# Point mutations in a nanobody designed against a phage tail terminator protein

The target is a phage tail terminator family protein from *Cytobacillus*.

Target sequence: MITYKDIKLAINSKLINKFNIEVNSNDVKEGFIRPSFFVSLDNIAPSSTVDQVEKSLTVRINYFPTDKDNFSLELLDIQEQLENLFNLKLEVLDRLINIDEVNALTTDGVLEFSFDISFYDGKEEIDYPLMHELDYEKG

Starting nanobody, numbered sequentially along its chain: EVQLVESGGGLVQAGESLRLSCAASGSISSFLQVGWYRQPPGKQREGVAAINLNDATNYAESVKGRFAISKANAKNTVYLQMNSLRPEDTAVYYCKVLYGYEDYWGQGTQVTVSS

Predicted starting complex, target first:
Amino acid sequence: MITYKDIKLAINSKLINKFNIEVNSNDVKEGFIRPSFFVSLDNIAPSSTVDQVEKSLTVRINYFPTDKDNFSLELLDIQEQLENLFNLKLEVLDRLINIDEVNALTTDGVLEFSFDISFYDGKEEIDYPLMHELDYEKG
Amino acid sequence: EVQLVESGGGLVQAGESLRLSCAASGSISSFLQVGWYRQPPGKQREGVAAINLNDATNYAESVKGRFAISKANAKNTVYLQMNSLRPEDTAVYYCKVLYGYEDYWGQGTQVTVSS
Repeated sequence: MITYKDIKLAINSKLINKFNIEVNSNDVKEGFIRPSFFVSLDNIAPSSTVDQVEKSLTVRINYFPTDKDNFSLELLDIQEQLENLFNLKLEVLDRLINIDEVNALTTDGVLEFSFDISFYDGKEEIDYPLMHELDYEKG
Repeated sequence: EVQLVESGGGLVQAGESLRLSCAASGSISSFLQVGWYRQPPGKQREGVAAINLNDATNYAESVKGRFAISKANAKNTVYLQMNSLRPEDTAVYYCKVLYGYEDYWGQGTQVTVSS
């Protein structure tokens, strides 16, 4: 079973191994070492069938460049590397998960790179209350 | 949950050295990244140094050549060696770890550098 923690670990690990720069998961708005990544998971939308849960979410990776005042070529280079790193499939534990809806934009010198993933996972056994005739029998 | 305890802070004179320690409740070989941040009096918290599971290090420009981050997996501890200390290094120093998907912070240790 793949958890959201497993997914974020996979993302953080790929970034660290590829770039060897700081990756942050919480709110450090200022004072971070440059360059750095910030990673968040968003738009989490699970749905269920009898035997499976479909998990769907957006991965967001913000990149803060080395030089906050001269970043244009750096951001294009990083975007290209991210596109190659997160191309088609994401390996999480022993599974390959499809990557969809890759987007990238630069806002105020920050590269905002995002993509969607979805996958099916096994369902834990759940005791559903039986909505059956026995509850109607009062006597 | 990861708990972190910093130690080694204190009062020193400019030019002296200190070594900060960060003891972790989890195995530091499991941390993707460990770093030190500091908060000078009246200023925002700022990054100082980081080391990742590949032993790659990153430093703030203001401390390069003077500070060194390292880890001792057998002692489950991360160190910050601070040499040639200056009054502007006065701050509360915080250990930060990236454990899987989330950052964890220590409580901080005070470093005061007098001229």

All structures and outcomes described here are computed predictions, assessed at the interface, and none is measured.

## 1. Positions 98 and 101

Mutating leucine 98 to tyrosine and tyrosine 101 to asparagine, both in CDR3, is disfavored by the calculation, so the starting design remains the baseline. Leu98 rests against the target's Asn12 and Val23, whereas Tyr98 hydrogen-bonds to Asn12 and exchanges Val23 for Ile16. Asn101 reaches the target's Leu9 and the backbone of Lys5, but gives up the tyrosine's packing on Lys5 and Lys8 and its backbone bonds to Lys8 and Ser25. The pose shifts, and the binder's Leu32 leaves target Leu9 and Asn12. The new contacts apparently fail to compensate.

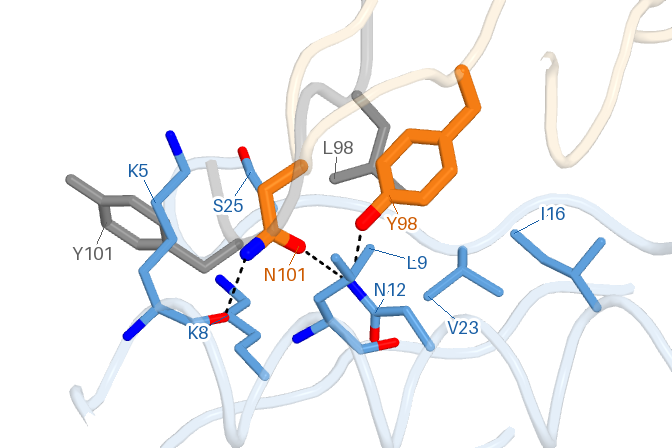
Leucine 98 to tyrosine and tyrosine 101 to asparagine near target Lys5, Lys8, Asn12 and Val23, with old side chains gray, new ones orange and target residues blue. Throughout, dashed lines are the polar contacts of just the one model drawn; only those that persist from model to model count as bonds in the text.

## 2. Positions 56 and 101

The mutant combining alanine 56 to valine with tyrosine 101 to serine comes out ahead and becomes the baseline. In CDR2, Val56 lies against the target's Asn20 as alanine did, with more nonpolar surface to offer. Ser101 loses the tyrosine's hydrogen bonds but stays against the target's helical Lys5 and Lys8, and framework Gln44 gains a bond to target Glu30. An aromatic ring thus seems dispensable at 101, although either mutation could account for the gain.

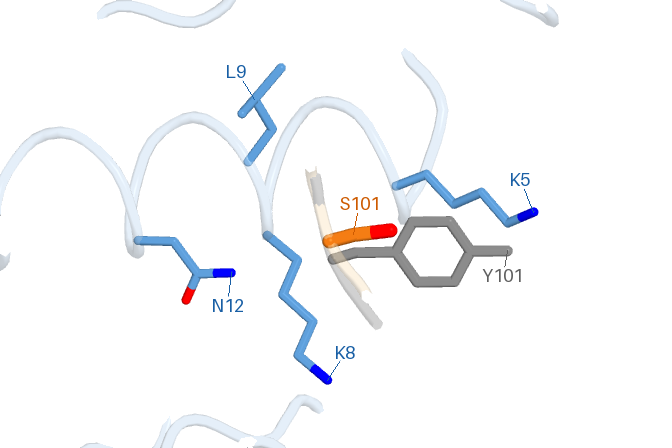
Tyrosine 101 to serine beside target Lys5, Lys8, Leu9 and Asn12.

## 3. Position 103

Aspartate 103 to glycine comes out behind in the prediction and is dropped. This CDR3 aspartate hydrogen-bonds to the target's Ser25, including its backbone, while glycine only grazes that residue. Removing the side chain probably costs an attachment to the target loop and may also loosen CDR3.

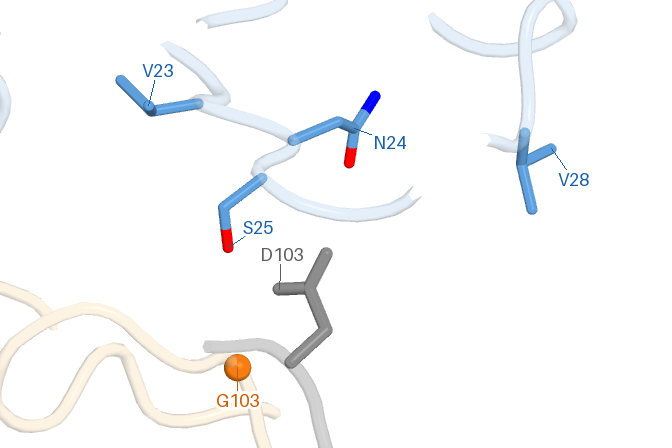
Aspartate 103 to glycine near target Asn24, Ser25 and Val28.

## 4. Positions 101 and 102

The calculation disfavors serine 101 to aspartate paired with glutamate 102 to phenylalanine, and the baseline stands. An acid might be expected to suit the target's Lys5 and Lys8, yet Asp101 merely lies against them without forming a salt bridge. Phe102 loses the glutamate's faint contact with Lys5, probably leaving its ring exposed. The bond from binder Gln44 to target Glu30 also disappears.

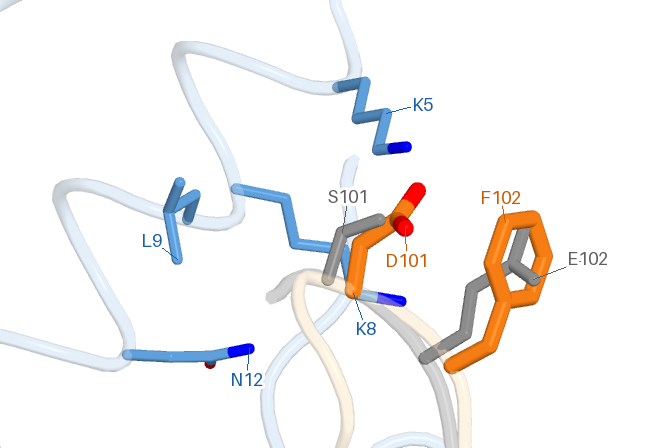
Serine 101 to aspartate and glutamate 102 to phenylalanine near target Lys5 and Lys8.

## 5. Positions 54 and 100

Asparagine 54 to methionine with glycine 100 to leucine falls far behind and is discarded. The mutant has no reliable pose, so only the old contacts offer clues. Asn54 in CDR2 hydrogen-bonds to the target's Asn17 and Asn20, which methionine is ill equipped to do. Gly100 in CDR3 bonds through its backbone to target Asn12, a close approach that leucine could obstruct.

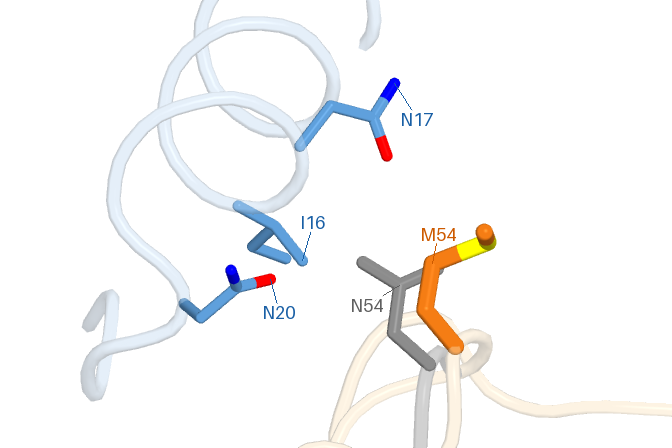
Asparagine 54 to methionine with target Ile16, Asn17 and Asn20.

## 6. Positions 59 and 96

Tyrosine 59 to histidine together with lysine 96 to glycine is strongly disfavored, leaving the baseline unchanged. Again, the binder cannot be placed with confidence. Tyr59 in CDR2 only brushes the target's Ile33, whereas Lys96 in CDR3 forms a salt bridge with target Glu22 and a hydrogen bond with Asn24. Losing the lysine is the more obvious explanation, but it is not tested separately.

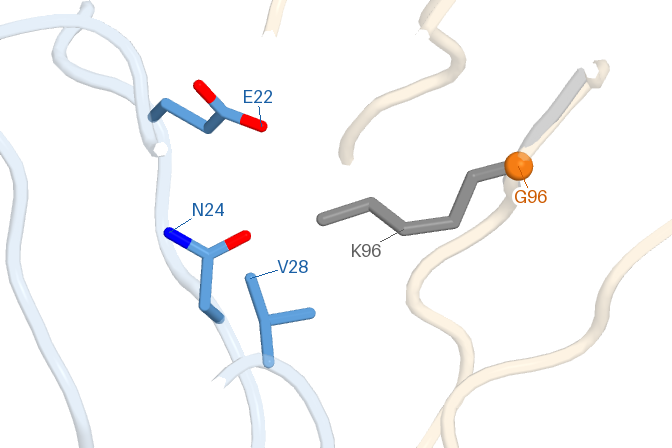
Lysine 96 to glycine, overlaid on the earlier design's pose, with target Glu22, Asn24 and Val28.

## 7. Position 100

On its own, glycine 100 to asparagine comes out behind, and glycine is retained. Asn100 contacts the target's Leu9, but the backbone hydrogen bond to target Asn12 is gone. A side chain of this size probably keeps CDR3 from settling against the helix, and a polar amide is a poor partner for leucine.

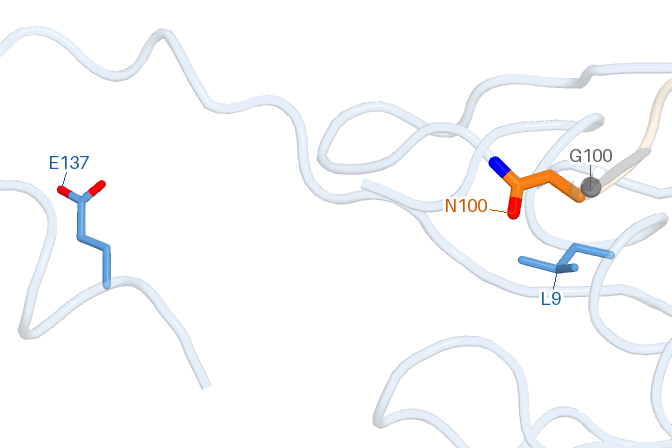
Glycine 100 to asparagine with target Leu9 and Glu137.

## 8. Position 58

Asparagine 58 to glutamine is favored by the calculation and is carried forward. The CDR2 asparagine bonds to the backbone of the target's Asn20. Glutamine instead bonds to the backbone at target Glu22 and Pro35, and leans on Ile33. Its extra methylene appears to let the same amide chemistry bridge separate stretches of target loop.

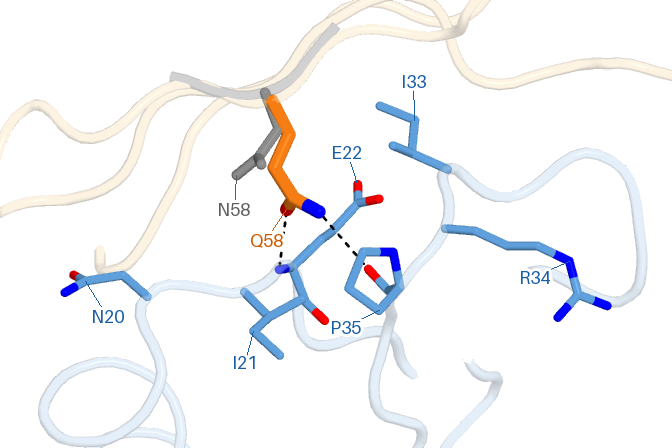
Asparagine 58 to glutamine among target Asn20, Glu22, Ile33 and Pro35.

## 9. Positions 52 and 98

With asparagine 52 to leucine and leucine 98 to arginine, the mutant comes out far behind and is set aside. No dependable pose emerges. In the baseline, Asn52 of CDR2 sits against the target's Ile16 and hydrogen-bonds to Asn20, while Leu98 covers target Asn12 and Val23. Leucine at 52 cannot make that bond, and arginine at 98 would bring a charge to an uncharged patch, so either could be responsible.

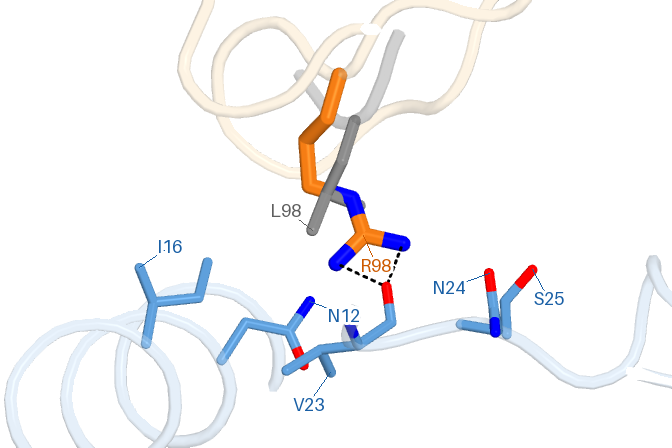
Leucine 98 to arginine near target Asn12, Ile16 and Val23.

## 10. Positions 53 and 103

The prediction favors leucine 53 to isoleucine combined with aspartate 103 to threonine, giving a new baseline. Position 53 in CDR2 stays peripheral, skimming the target's Ile16 as well as Asn17. Asp103 bonds to target Ser25 but lies near the similarly charged Asp27. Neutral Thr103 gives up those bonds and rests on Asp27, plausibly relieving repulsion while keeping a contact that glycine cannot supply.

Elsewhere, binder Glu102 gains a salt bridge to target Lys5, and framework Trp105 a hydrogen bond to Asp27. The mutant comes out ahead even though binder Lys96 loses its salt bridge to Glu22, Leu98 its contact with Val23, and Gln44 its bond to Glu30.

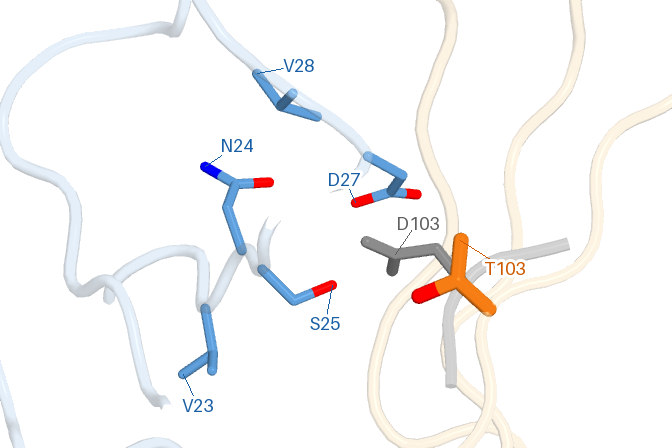
Aspartate 103 to threonine beside target Ser25, Asp27 and Val28.

## 11. Positions 55 and 57

Aspartate 55 to glycine with threonine 57 to alanine leaves the prediction essentially level, and the baseline is kept. Neither CDR2 position makes lasting contact with the target before or after mutation, which probably explains the tolerance.

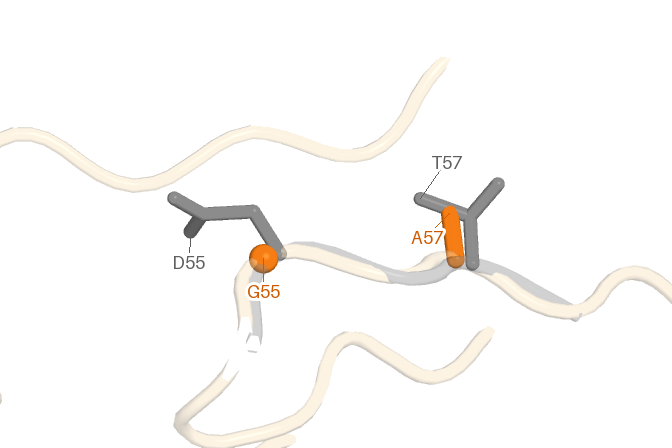
Aspartate 55 to glycine and threonine 57 to alanine, with no target residue close enough to draw.

## 12. Positions 59 and 101

The mutant carrying tyrosine 59 to leucine and serine 101 to isoleucine is heavily disfavored and is not adopted. Leu59, like tyrosine, scarcely reaches the target's Ile33. Ile101 adds target Leu9 to its contacts with Lys5 and Lys8, but binder Leu32 and Leu98 both lose target Asn12, and Glu102 loses its salt bridge to Lys5. The branched side chain may disturb how the loops sit on the helix, though a structural role for Tyr59 is also possible.

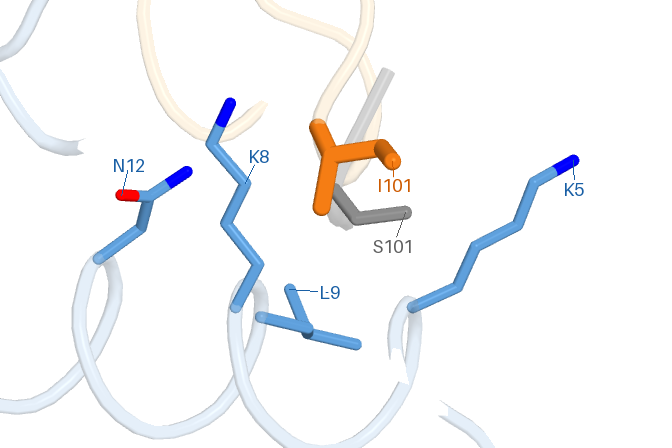
Serine 101 to isoleucine against target Lys5, Lys8, Leu9 and Asn12.

## 13. Positions 32 and 53

Leucine 32 to lysine plus isoleucine 53 to valine lands far behind the baseline, which is retained. The mutant's placement is too uncertain to assign contacts. Leu32 in CDR1 lies against the target's Asn12 and Ile16, where a lysine might be buried without a countercharge. Shortening the peripheral Ile53 seems the lesser disturbance.

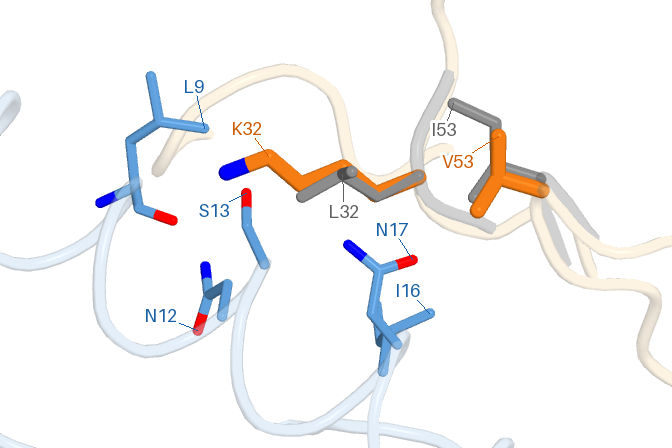
Leucine 32 to lysine and isoleucine 53 to valine, overlaid on the earlier design's pose, near target Asn12, Ile16 and Asn17.

## 14. Positions 52 and 98

The calculation strongly disfavors asparagine 52 to valine with leucine 98 to glutamine, and neither is kept. Val52 contacts the target's Ile16, Asn20 and Ile21 but cannot keep the hydrogen bond to Asn20, and neighboring binder Asn54 loses its bonds to target Asn17 and Asn20. Gln98 makes only glancing contact with target Asn12, where leucine packs. New packing by binder Ile53 and Trp105 seems a poor exchange for the CDR2 hydrogen bonds.

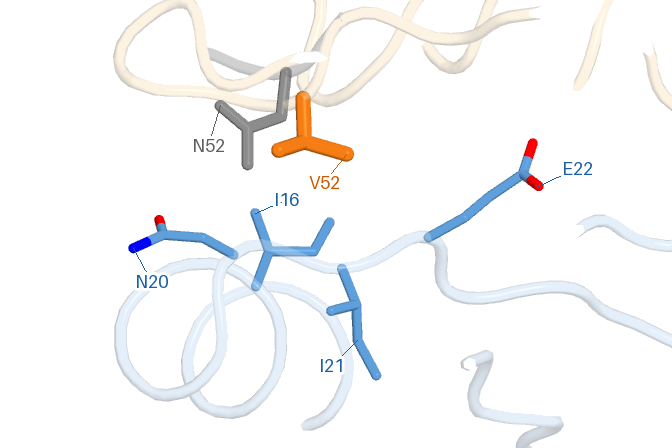
Asparagine 52 to valine with target Ile16, Asn20 and Ile21.

## 15. Positions 96 and 100

Lysine 96 to arginine and glycine 100 to alanine together come out about even with the baseline, which stays. Arg96 preserves the hydrogen bond to the target's Asn24, forms a salt bridge with Asp27 and touches Val28, while binder Thr103 gains a bond to Asp27. Unlike asparagine, Ala100 reaches target Leu9 without sacrificing the backbone bond to Asn12, suggesting room for a methyl group. The contacts do not explain why these additions bring no advantage.

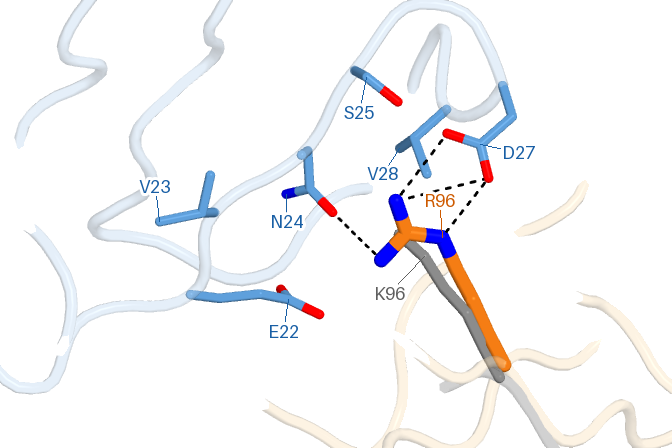
Lysine 96 to arginine near target Glu22, Asn24, Asp27 and Val28.

## 16. Position 31

Phenylalanine 31 to tyrosine makes no appreciable difference to the prediction and is not carried forward. Neither ring engages the target steadily from this CDR1 position, so the added hydroxyl presumably finds no partner there.

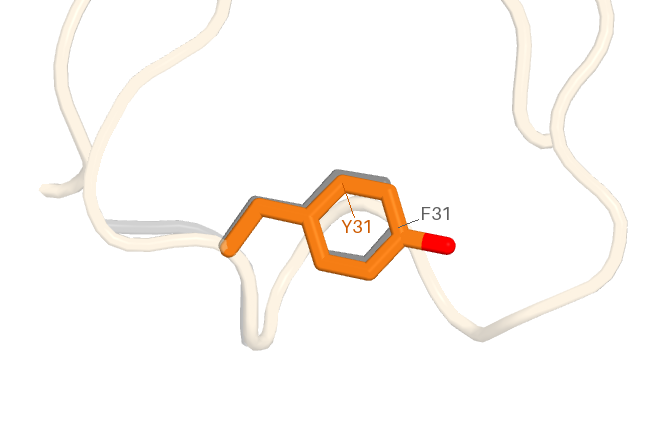
Phenylalanine 31 to tyrosine, with no target residue near enough to be shown.

## 17. Positions 32 and 54

Leucine 32 to tyrosine with asparagine 54 to serine comes out far behind and is rejected. Tyr32 keeps the target's Ile16 and reaches Leu9 and Ser13, but both it and binder Leu98 lose target Asn12. Ser54 hardly meets target Asn20 and appears too short to reproduce the asparagine's bonds to Asn17 and Asn20. Either loss could underlie the result.

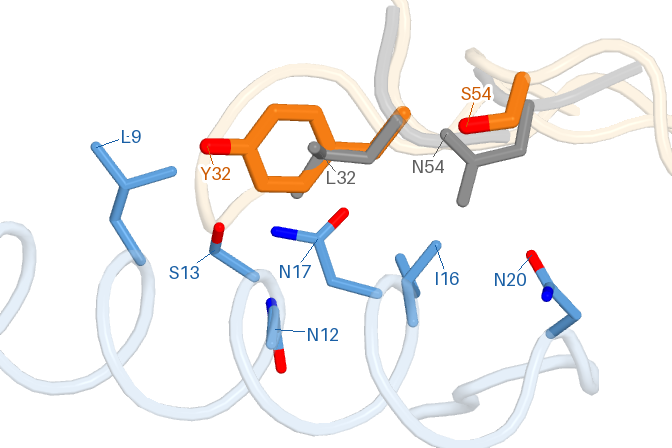
Leucine 32 to tyrosine and asparagine 54 to serine along target Asn12, Ser13, Ile16, Asn17 and Asn20.

## The final design and what the predictions favor

The best design is the mutant from section 10, which carries Ile53, Val56, Gln58, Ser101 and Thr103. It comes out far ahead of the starting nanobody, and its interface is predicted with confidence.

Final sequence: EVQLVESGGGLVQAGESLRLSCAASGSISSFLQVGWYRQPPGKQREGVAAININDVTQYAESVKGRFAISKANAKNTVYLQMNSLRPEDTAVYYCKVLYGSETYWGQGTQVTVSS

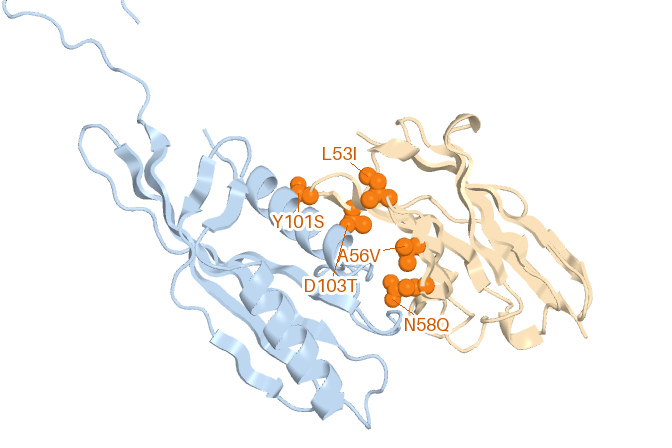
The final complex, with the target pale blue, the binder pale orange and side chains that differ from the start as orange spheres.

Along the target's helix, the predictions favor leucines at binder positions 32 and 98 against Asn12, with Leu32 also covering Ile16. They favor glycine, or perhaps alanine, at 100, preserving the backbone bond to Asn12. Serine at 101 and glutamate at 102 suit the end bearing Lys5 and Lys8. Where the helix meets the loop, binder Asn52 and Asn54 supply hydrogen bonds to target Asn17 and Asn20, with Val56 packed alongside.

On the target's loops, the clearest single gain comes from glutamine at binder position 58, which reaches the backbone of Glu22 and Pro35. The predictions also favor a long basic residue at 96 for target Asn24 and a neutral threonine at 103 beside Asp27. Binder Gln33, Tyr37, Glu46, Gly47 and Trp105 contact this loop region too, but are never mutated. Positions 31, 55 and 57 tolerate the changes tried.

The calculation disfavors glycine at 103 and asparagine at 100. On the less direct evidence of paired mutations, it also argues against replacing Asn52, Asn54 or Tyr59, removing the side chain at 96, or putting charged, polar or aromatic residues at 32 and 98. Extra packing is repeatedly a poor trade when it costs the contacts with target Asn12, Asn17 or Asn20.